# Mutating a minibinder against a bacterial acyl-CoA thioesterase

The starting design is a 63-residue minibinder that lays one strand along an exposed strand of its target, a bacterial acyl-CoA thioesterase, and rests a helix on the surface beside it. All structures and binding outcomes here are computational estimates, and none has been measured.

Target sequence: MLVNSVERKIMWGDLDSLGIVFYPRFYEWIDASGHLFFEALGFNLGEVWKQRQICFGLVKTSCEYLAPGRYHQQIRIDTKVAELAAKTVTLDHRIIDAASQALMVQGLEKRICLDVSDSERFHARDIPADIHRALEQSAR

Starting binder: SKFRFSVEIDFEKLKTKEDFKEAMKKLKKNFLEAVDETDDPEDIAFLKKIYSDMASYIFKYFK

This is the structural model for those sequences.
Amino acid sequence: MLVNSVERKIMWGDLDSLGIVFYPRFYEWIDASGHLFFEALGFNLGEVWKQRQICFGLVKTSCEYLAPGRYHQQIRIDTKVAELAAKTVTLDHRIIDAASQALMVQGLEKRICLDVSDSERFHARDIPADIHRALEQSAR
Amino acid sequence: SKFRFSVEIDFEKLKTKEDFKEAMKKLKKNFLEAVDETDDPEDIAFLKKIYSDMASYIFKYFK
């Protein structure tokens, strides 16, 4: 089972103008961690889009928020495959306080493989065999 | 942590005005339940921010 980990420290730029410690940047960080998970498998999704006319569009997000983020807190974002089908992949993202190991956020993001060769009409397609095999092997 | 705020958005099911209303109702219900689980002002501010951002996101998507 591959678990890809990204570390961040929560700094003043991550807070909103009201000085609230917890900024909903978690969903932005989860999205970036999803891209980095594919990169750990050897797939740059930006290049996949340009070269193969394929992208992985978000179709469902299901998140549980359990604790706020605070200034200077060290966090780790762990990503793994939760579910894999012919056309879809669901990634499990966990945001964890690095010091206490407490779970702060748990998110499931389901993405569908889209053929984007026609800019006016995207349609669902099977995940390419090379990518699907890599995702399947990462889940073992 | 003393609270749990569950947010679920299924973009494949946001097709009608009724779907939008149900999604907003569920989000508000879960928000209010999470706020009731804590007395900490920072937790409440965090929950309000998530609720506001998610409500805005759903509204912009449906629109």
């Amino acid at each position: 089972m591959l678990v890809n980990s990204v570390e961040r420290k929560i700094m003043w730029g991550d807070l909103d103008s009201l000085g609230i410690v917890f900024y909903p940047r978690f969903y932005e960080w989860i999205d970036a961690s999803g891209h980095l998970f594919f990169e750990a498998l050897g797939f740059n999704l930006g290049e996949v889009w340009k070269q193969r006319q394929i992208c992985f569009g978000l179709v469902k997000t299901s998140c549980e928020y359990l604790a706020p983020g605070r200034y200077h807190q060290q966090i780790r974002i762990d990503t793994k495959v939760a579910e894999l089908a012919a056309k879809t992949v669901t990634l499990d993202h966990r945001i964890i306080d690095a010091a206490s190991q407490a779970l702060m956020v748990q998110g499931l993001e389901k993405r569908i493989c889209l053929d984007v060769s026609d800019s006016e009409r995207f349609h669902a397609r099977d995940i390419p065999a090379d990518i699907h095999r890599a995702l399947e092997q990462s889940a073992r | 942590s003393k609270f749990r705020f569950s947010v679920e958005i299924d973009f494949e099911k946001l097709k009608t005005k009724e779907d939008f209303k149900e999604a907003m109702k569920k989000l508000k219900k879960n928000f209010l339940e999470a706020v009731d689980e804590t007395d900490d002002p920072e937790d409440i501010a965090f929950l309000k921010k998530i609720y506001s951002d998610m409500a805005s996101y759903i509204f912009k998507y449906f629109k």

Binder residues F5, V7, I9 and F11 form backbone hydrogen bonds with the target's Y65, C63, T61 and V59, respectively. Nearby, binder R4 and E8 make salt bridges to target E64 and K60, and binder F3 lies against target residues Y65 to P68. On the binder's second helix, F46 and I50 meet target Y65, K49 leans on target F22, and E42 pairs with target R70. Every mutation below is in the binder.

1. Would F11->Y, F46->I and I50->L together hurt how this binder sticks to the target? No, they are predicted to help. Y11 keeps its backbone bond and adds contact with target K60 and T61. The smaller I46 trades target F26, Y65 and A67 for I20, while L50 reaches target Y23 as well as Y65. Binder K49 also gains a salt bridge to target D16, though binder R4 loses its own. No single mutation can take the credit, and all three enter the working design.

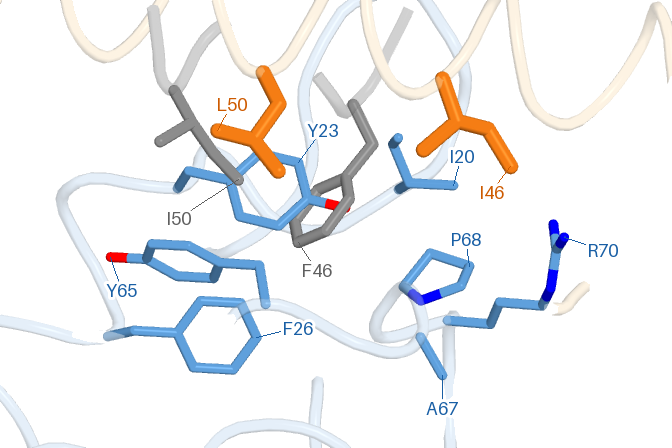
F46->I and I50->L, with old side chains in gray, new ones in orange, and target residues including I20, Y23, Y65 and P68 in blue. These views use one predicted model apiece and draw its polar contacts as dashes; the text follows the consensus of the predictions, so the two can differ.

2. Will the target be bound less tightly after V7->L? Yes, far less tightly, according to the prediction. The backbone bond to target C63 survives, but the side chain leaves target Y65 for Y23 and Y27. Binder D53 and M54 lose contact with target P24 and Y27, respectively, so the longer leucine may be crowding the helix away. V7 stays.

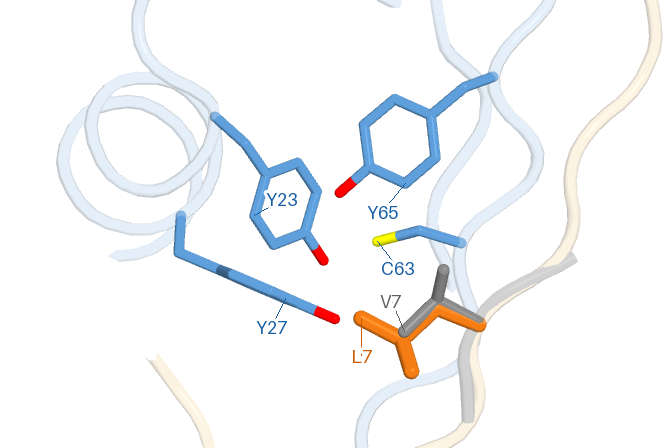
V7->L beside target Y23, Y27, C63 and Y65.

3. Any binding penalty from F5->M? None; it's a predicted bonus. Both residues make the same backbone bond to target Y65, so the contacts don't explain the gain. M5 joins the working design.

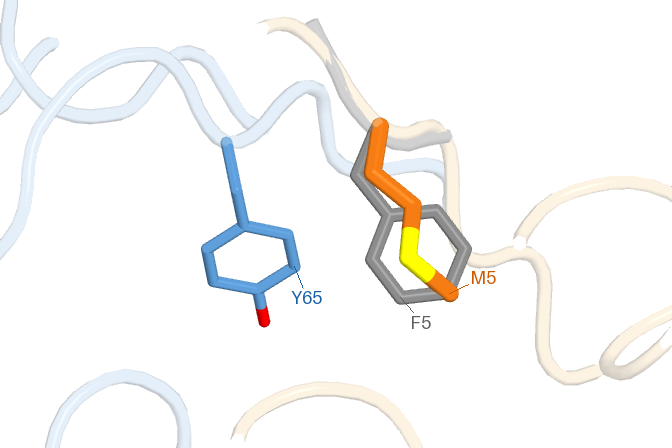
F5->M next to target Y65.

4. True or false: the mutant with M5->G, S6->T and D53->T binds less tightly than the working design. True, and the computed loss is large. G5 keeps its backbone bond, but T6 loses serine's hydrogen bond to target E64. Where D53 touches target F22, Y23 and P24 and hydrogen-bonds to the Y23 backbone, T53 retains only F22. Glycine may also loosen the strand, but the effects can't be separated here. None is kept.

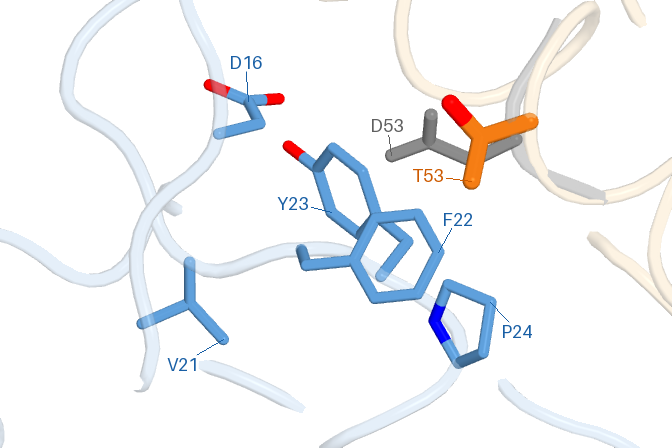
D53->T with target D16, F22, Y23 and P24.

5. How does L50->V affect the thermodynamic favorability of binding? It is predicted to go down. Both side chains touch target Y23 and Y65, though the shorter valine probably fills the space between the rings less well. The working design keeps L50.

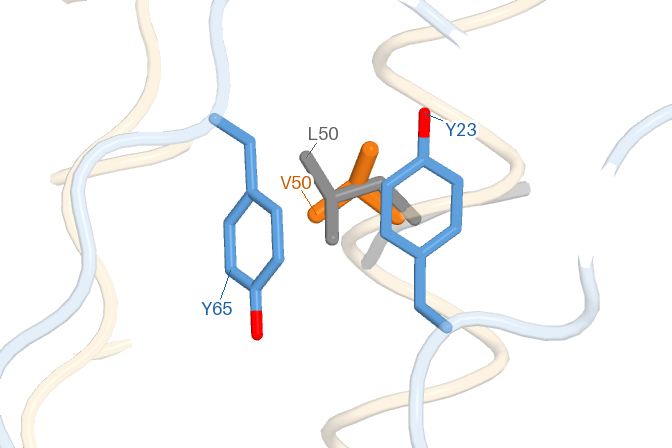
L50->V alongside target Y23 and Y65.

6. Which word fits binding after D53->E, stronger or weaker? Neither; it is modelled as about equal. Glutamate preserves the hydrogen bond to the target's Y23 backbone, gives up contact with target P24, and still sits near the like-charged target D16. Either acid seems able to do the job, and D53 remains.

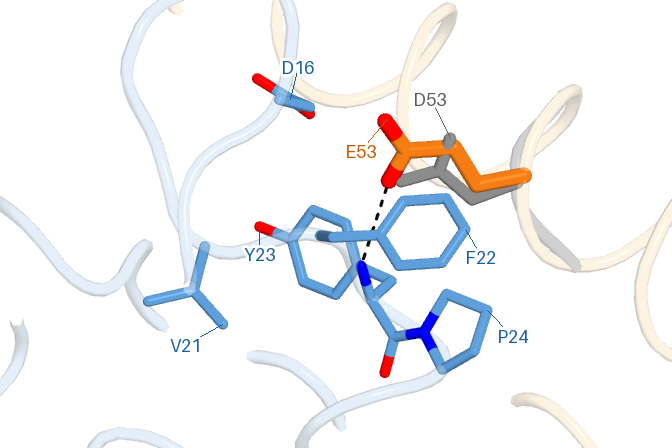
D53->E near target D16, F22, Y23 and P24.

7. Would S6->T alone hurt the binder's grip? No, it is expected to have no real effect. Threonine only grazes target S62, C63 and E64, and serine's hydrogen bond to E64 is gone. That bond looks dispensable, which points to the other two mutations, or the combination, as the trouble in mutant 4. S6 is retained.

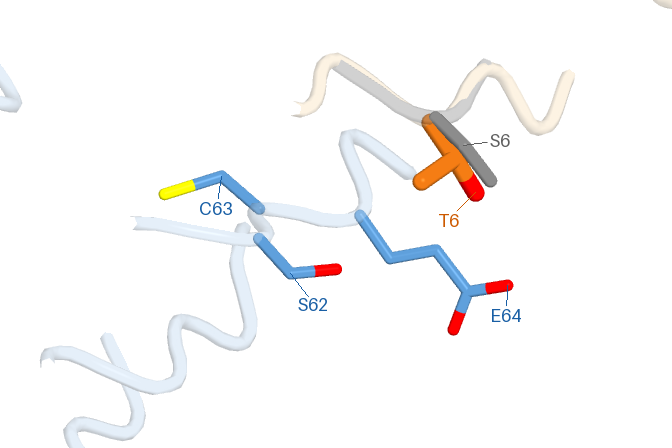
S6->T opposite target S62, C63 and E64.

8. Will the target be held less tightly after E8->Q? No, about equally tightly in the prediction. Neutral glutamine gives up the salt bridge to target K60 and rests on target S62 instead. Surface charge pairs often add little because water competes for both partners, which may apply here. E8 stays.

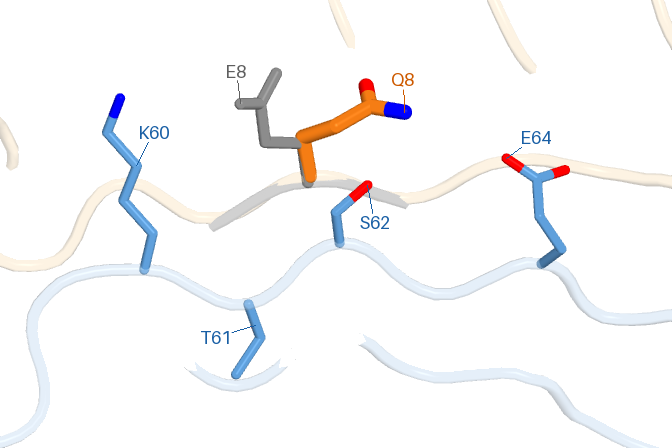
E8->Q with target K60, T61, S62 and E64.

9. Is there a binding penalty for I9->A? Yes, a penalty is predicted. Alanine keeps the backbone bond to target T61 but cannot reach target Y27 as isoleucine does. The strand seems to need this hydrophobic contact on top of its backbone pairing, and I9 is kept.

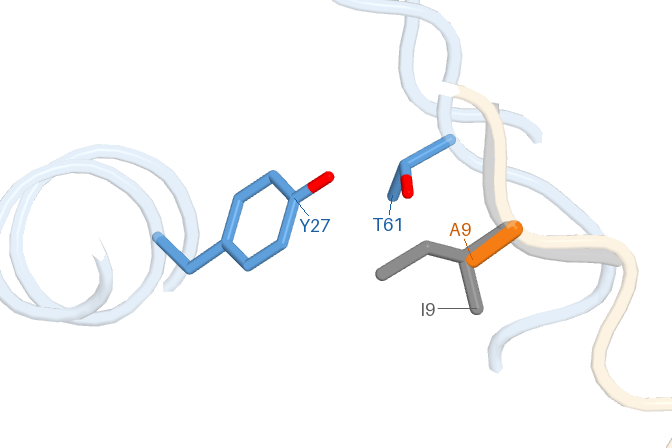
I9->A beside target Y27 and T61.

10. True or false: the M54->Q mutant binds less tightly than the working design. False; it is predicted to bind more tightly. Methionine lies against target Y23, P24 and Y27. Glutamine keeps the Y27 contact and hydrogen-bonds to both target Y27 and Y65. Tyrosines carry hydroxyls as well as greasy rings, and an amide that can pair with them is a plausible source of the gain. Q54 enters the working design.

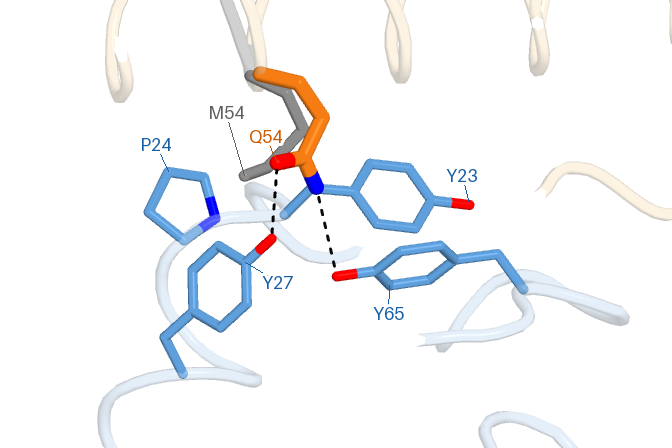
M54->Q among target Y23, P24, Y27 and Y65.

11. What does R4->K do to the favorability of binding? It leaves it essentially unaffected in the model. Lysine carries the same charge but only brushes target E64, Y65 and L66, without arginine's salt bridge to E64. This charge pair also appears optional. R4 remains.

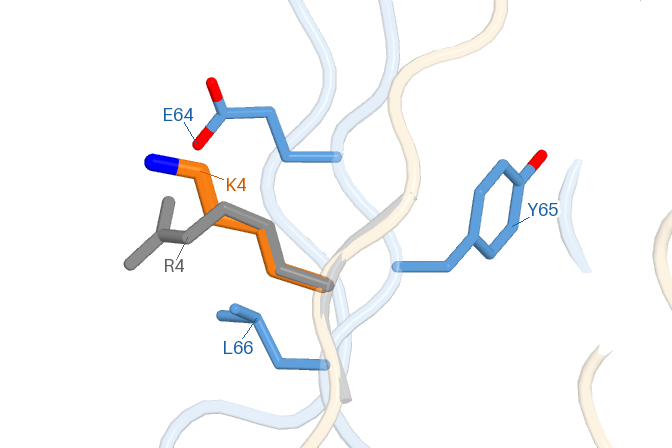
R4->K near target E64, Y65 and L66.

12. Is binding stronger or weaker with A45->K? Neither; the prediction is about the same. Both residues sit at the fringe of the interface, scarcely reaching target L18. The salt bridge from binder E42 to target R70 disappears at no evident cost. The working design keeps A45.

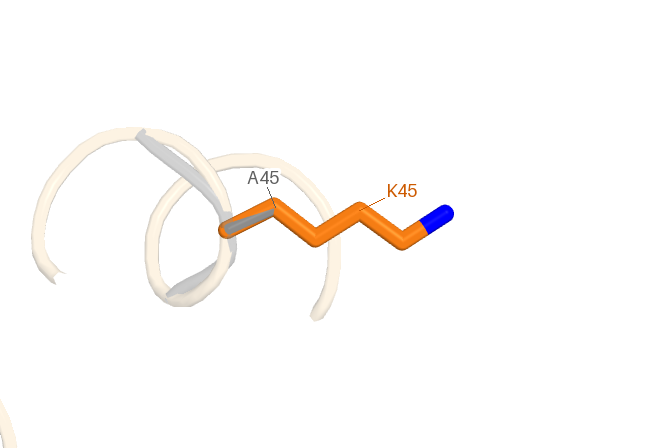
A45->K, with no target residue close enough to be drawn.

13. Would D53->P hurt how the binder sticks? Yes, it's predicted to hurt badly. Proline still touches target F22, Y23 and P24 but cannot make aspartate's hydrogen bond to the Y23 backbone. Its binder neighbor Q54 also loses hold of target Y27, suggesting that proline, which has no backbone NH, distorts the helix. D53 stays.

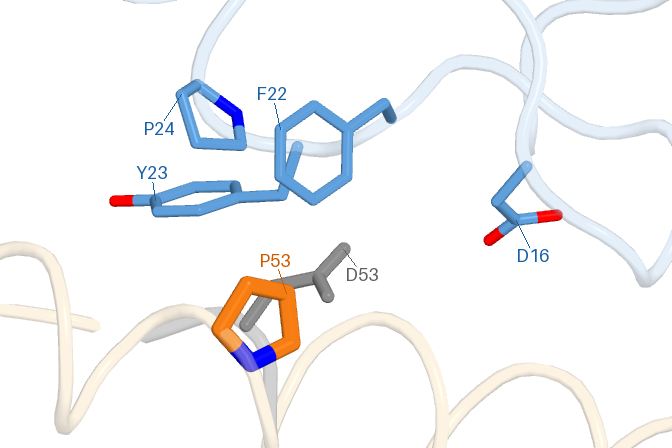
D53->P against target D16, F22, Y23 and P24.

14. Will the target be bound less tightly after F3->V, Y11->L and D53->R? Yes, predicted binding is far weaker. In the working design, these positions touch target Y65 to P68, L58 to K60, and F22 to P24, respectively. The mutant cannot be placed reliably on the target, so there are no new contacts to compare. Losing either aromatic ring or reversing the charge could contribute, and all three mutations are dropped.

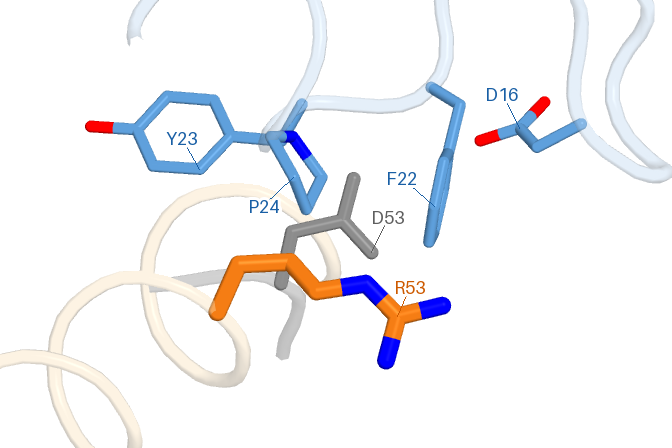
D53->R with target D16, F22, Y23 and P24.

15. Any penalty from S6->I? Yes, a large one is predicted. Serine hydrogen-bonds to target E64, while the isoleucine mutant has no trustworthy bound structure to inspect. Threonine is tolerated despite losing that bond and having a similar branch, so isoleucine's extra bulk or lack of a hydroxyl is the likelier cause. S6 is kept.

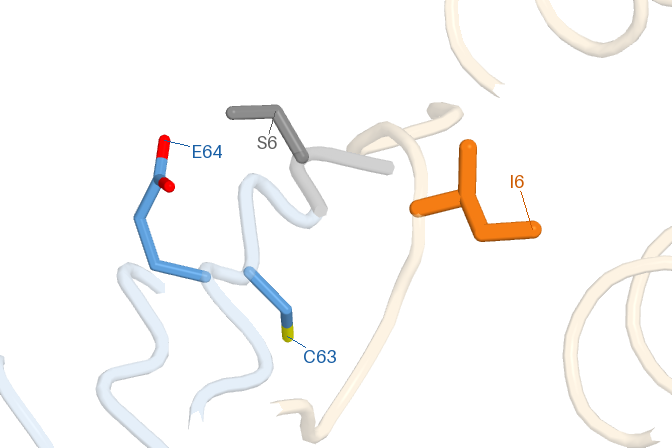
S6->I laid onto the working design's pose, beside target C63 and E64.

16. True or false: M5->V loosens binding relative to the working design. True, it is expected to bind less tightly. The backbone bond to target Y65 persists, and the contacts offer no clear reason. Since methionine outperforms both phenylalanine and valine, a long, flexible side chain may suit this spot. M5 remains.

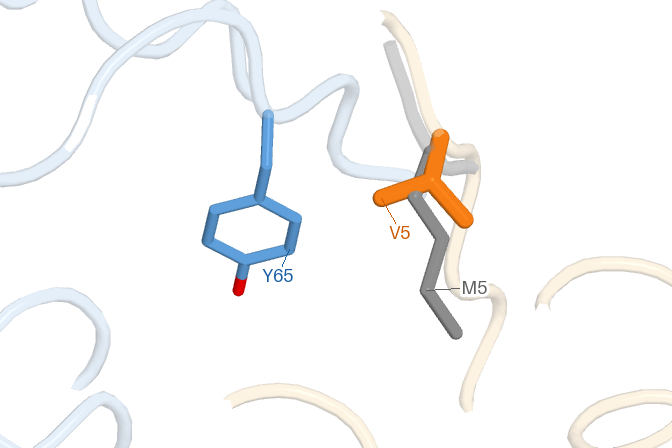
M5->V next to target Y65.

17. How do R4->V, E8->M and I9->M together affect the favorability of binding? It falls sharply in the prediction. The mutations remove the charges that pair with target E64 and K60 and replace the isoleucine against target Y27, and no dependable binding arrangement emerges. Each salt bridge seems expendable alone, so the cause may be their joint loss, the added hydrophobic surface or the change at position 9. None is carried forward.

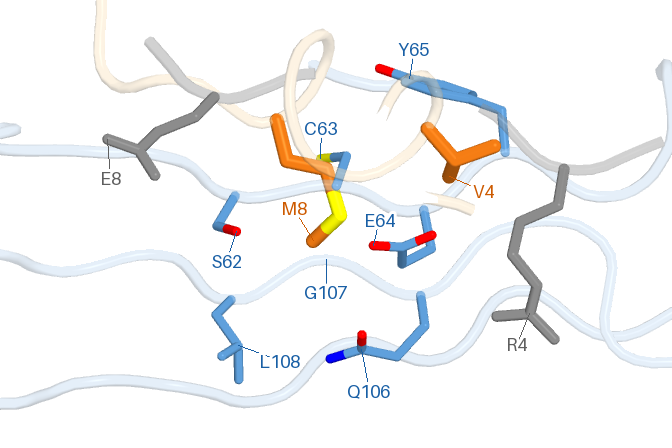
E8->M and R4->V laid onto the working design's pose, with target residues including S62, C63, E64 and Y65.

The best design overall is mutant 10, which carries F5->M, F11->Y, F46->I, I50->L and M54->Q. Its interface is modelled with confidence, and it is predicted to bind far better than the starting design.

Final binder: SKFRMSVEIDYEKLKTKEDFKEAMKKLKKNFLEAVDETDDPEDIAILKKLYSDQASYIFKYFK

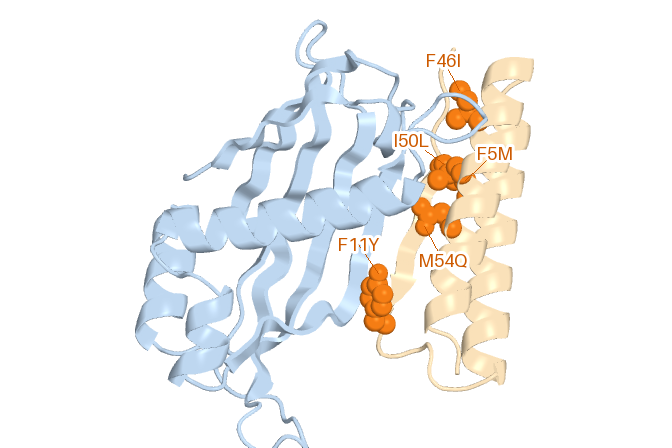
The whole final complex, with the target in pale blue, the binder in pale orange, and side chains that differ from the start as orange spheres.

The predictions favor a binder strand that pairs with target V59 to Y65 through the backbones of binder positions 5, 7, 9 and 11. They prefer flexible methionine at 5, a small polar residue at 6, compact valine at 7, and isoleucine at 9 to reach target Y27. Aromatic binder residues F3 and Y11 flank the strand, though neither is tested alone.

On the binder's helix, the predictions favor leucine at 50 against target Y23 and Y65, an acid at 53 to bond with the target's Y23 backbone, and glutamine at 54 to bond with target Y27 and Y65. Binder I46 is supported only as part of a group, and individual salt bridges from binder positions 4, 8 and 42 appear to matter little. The changes to avoid, by these predictions, are a bulkier hydrophobic residue at 6 or 7, a shorter side chain at 5, 9 or 50, and proline at 53.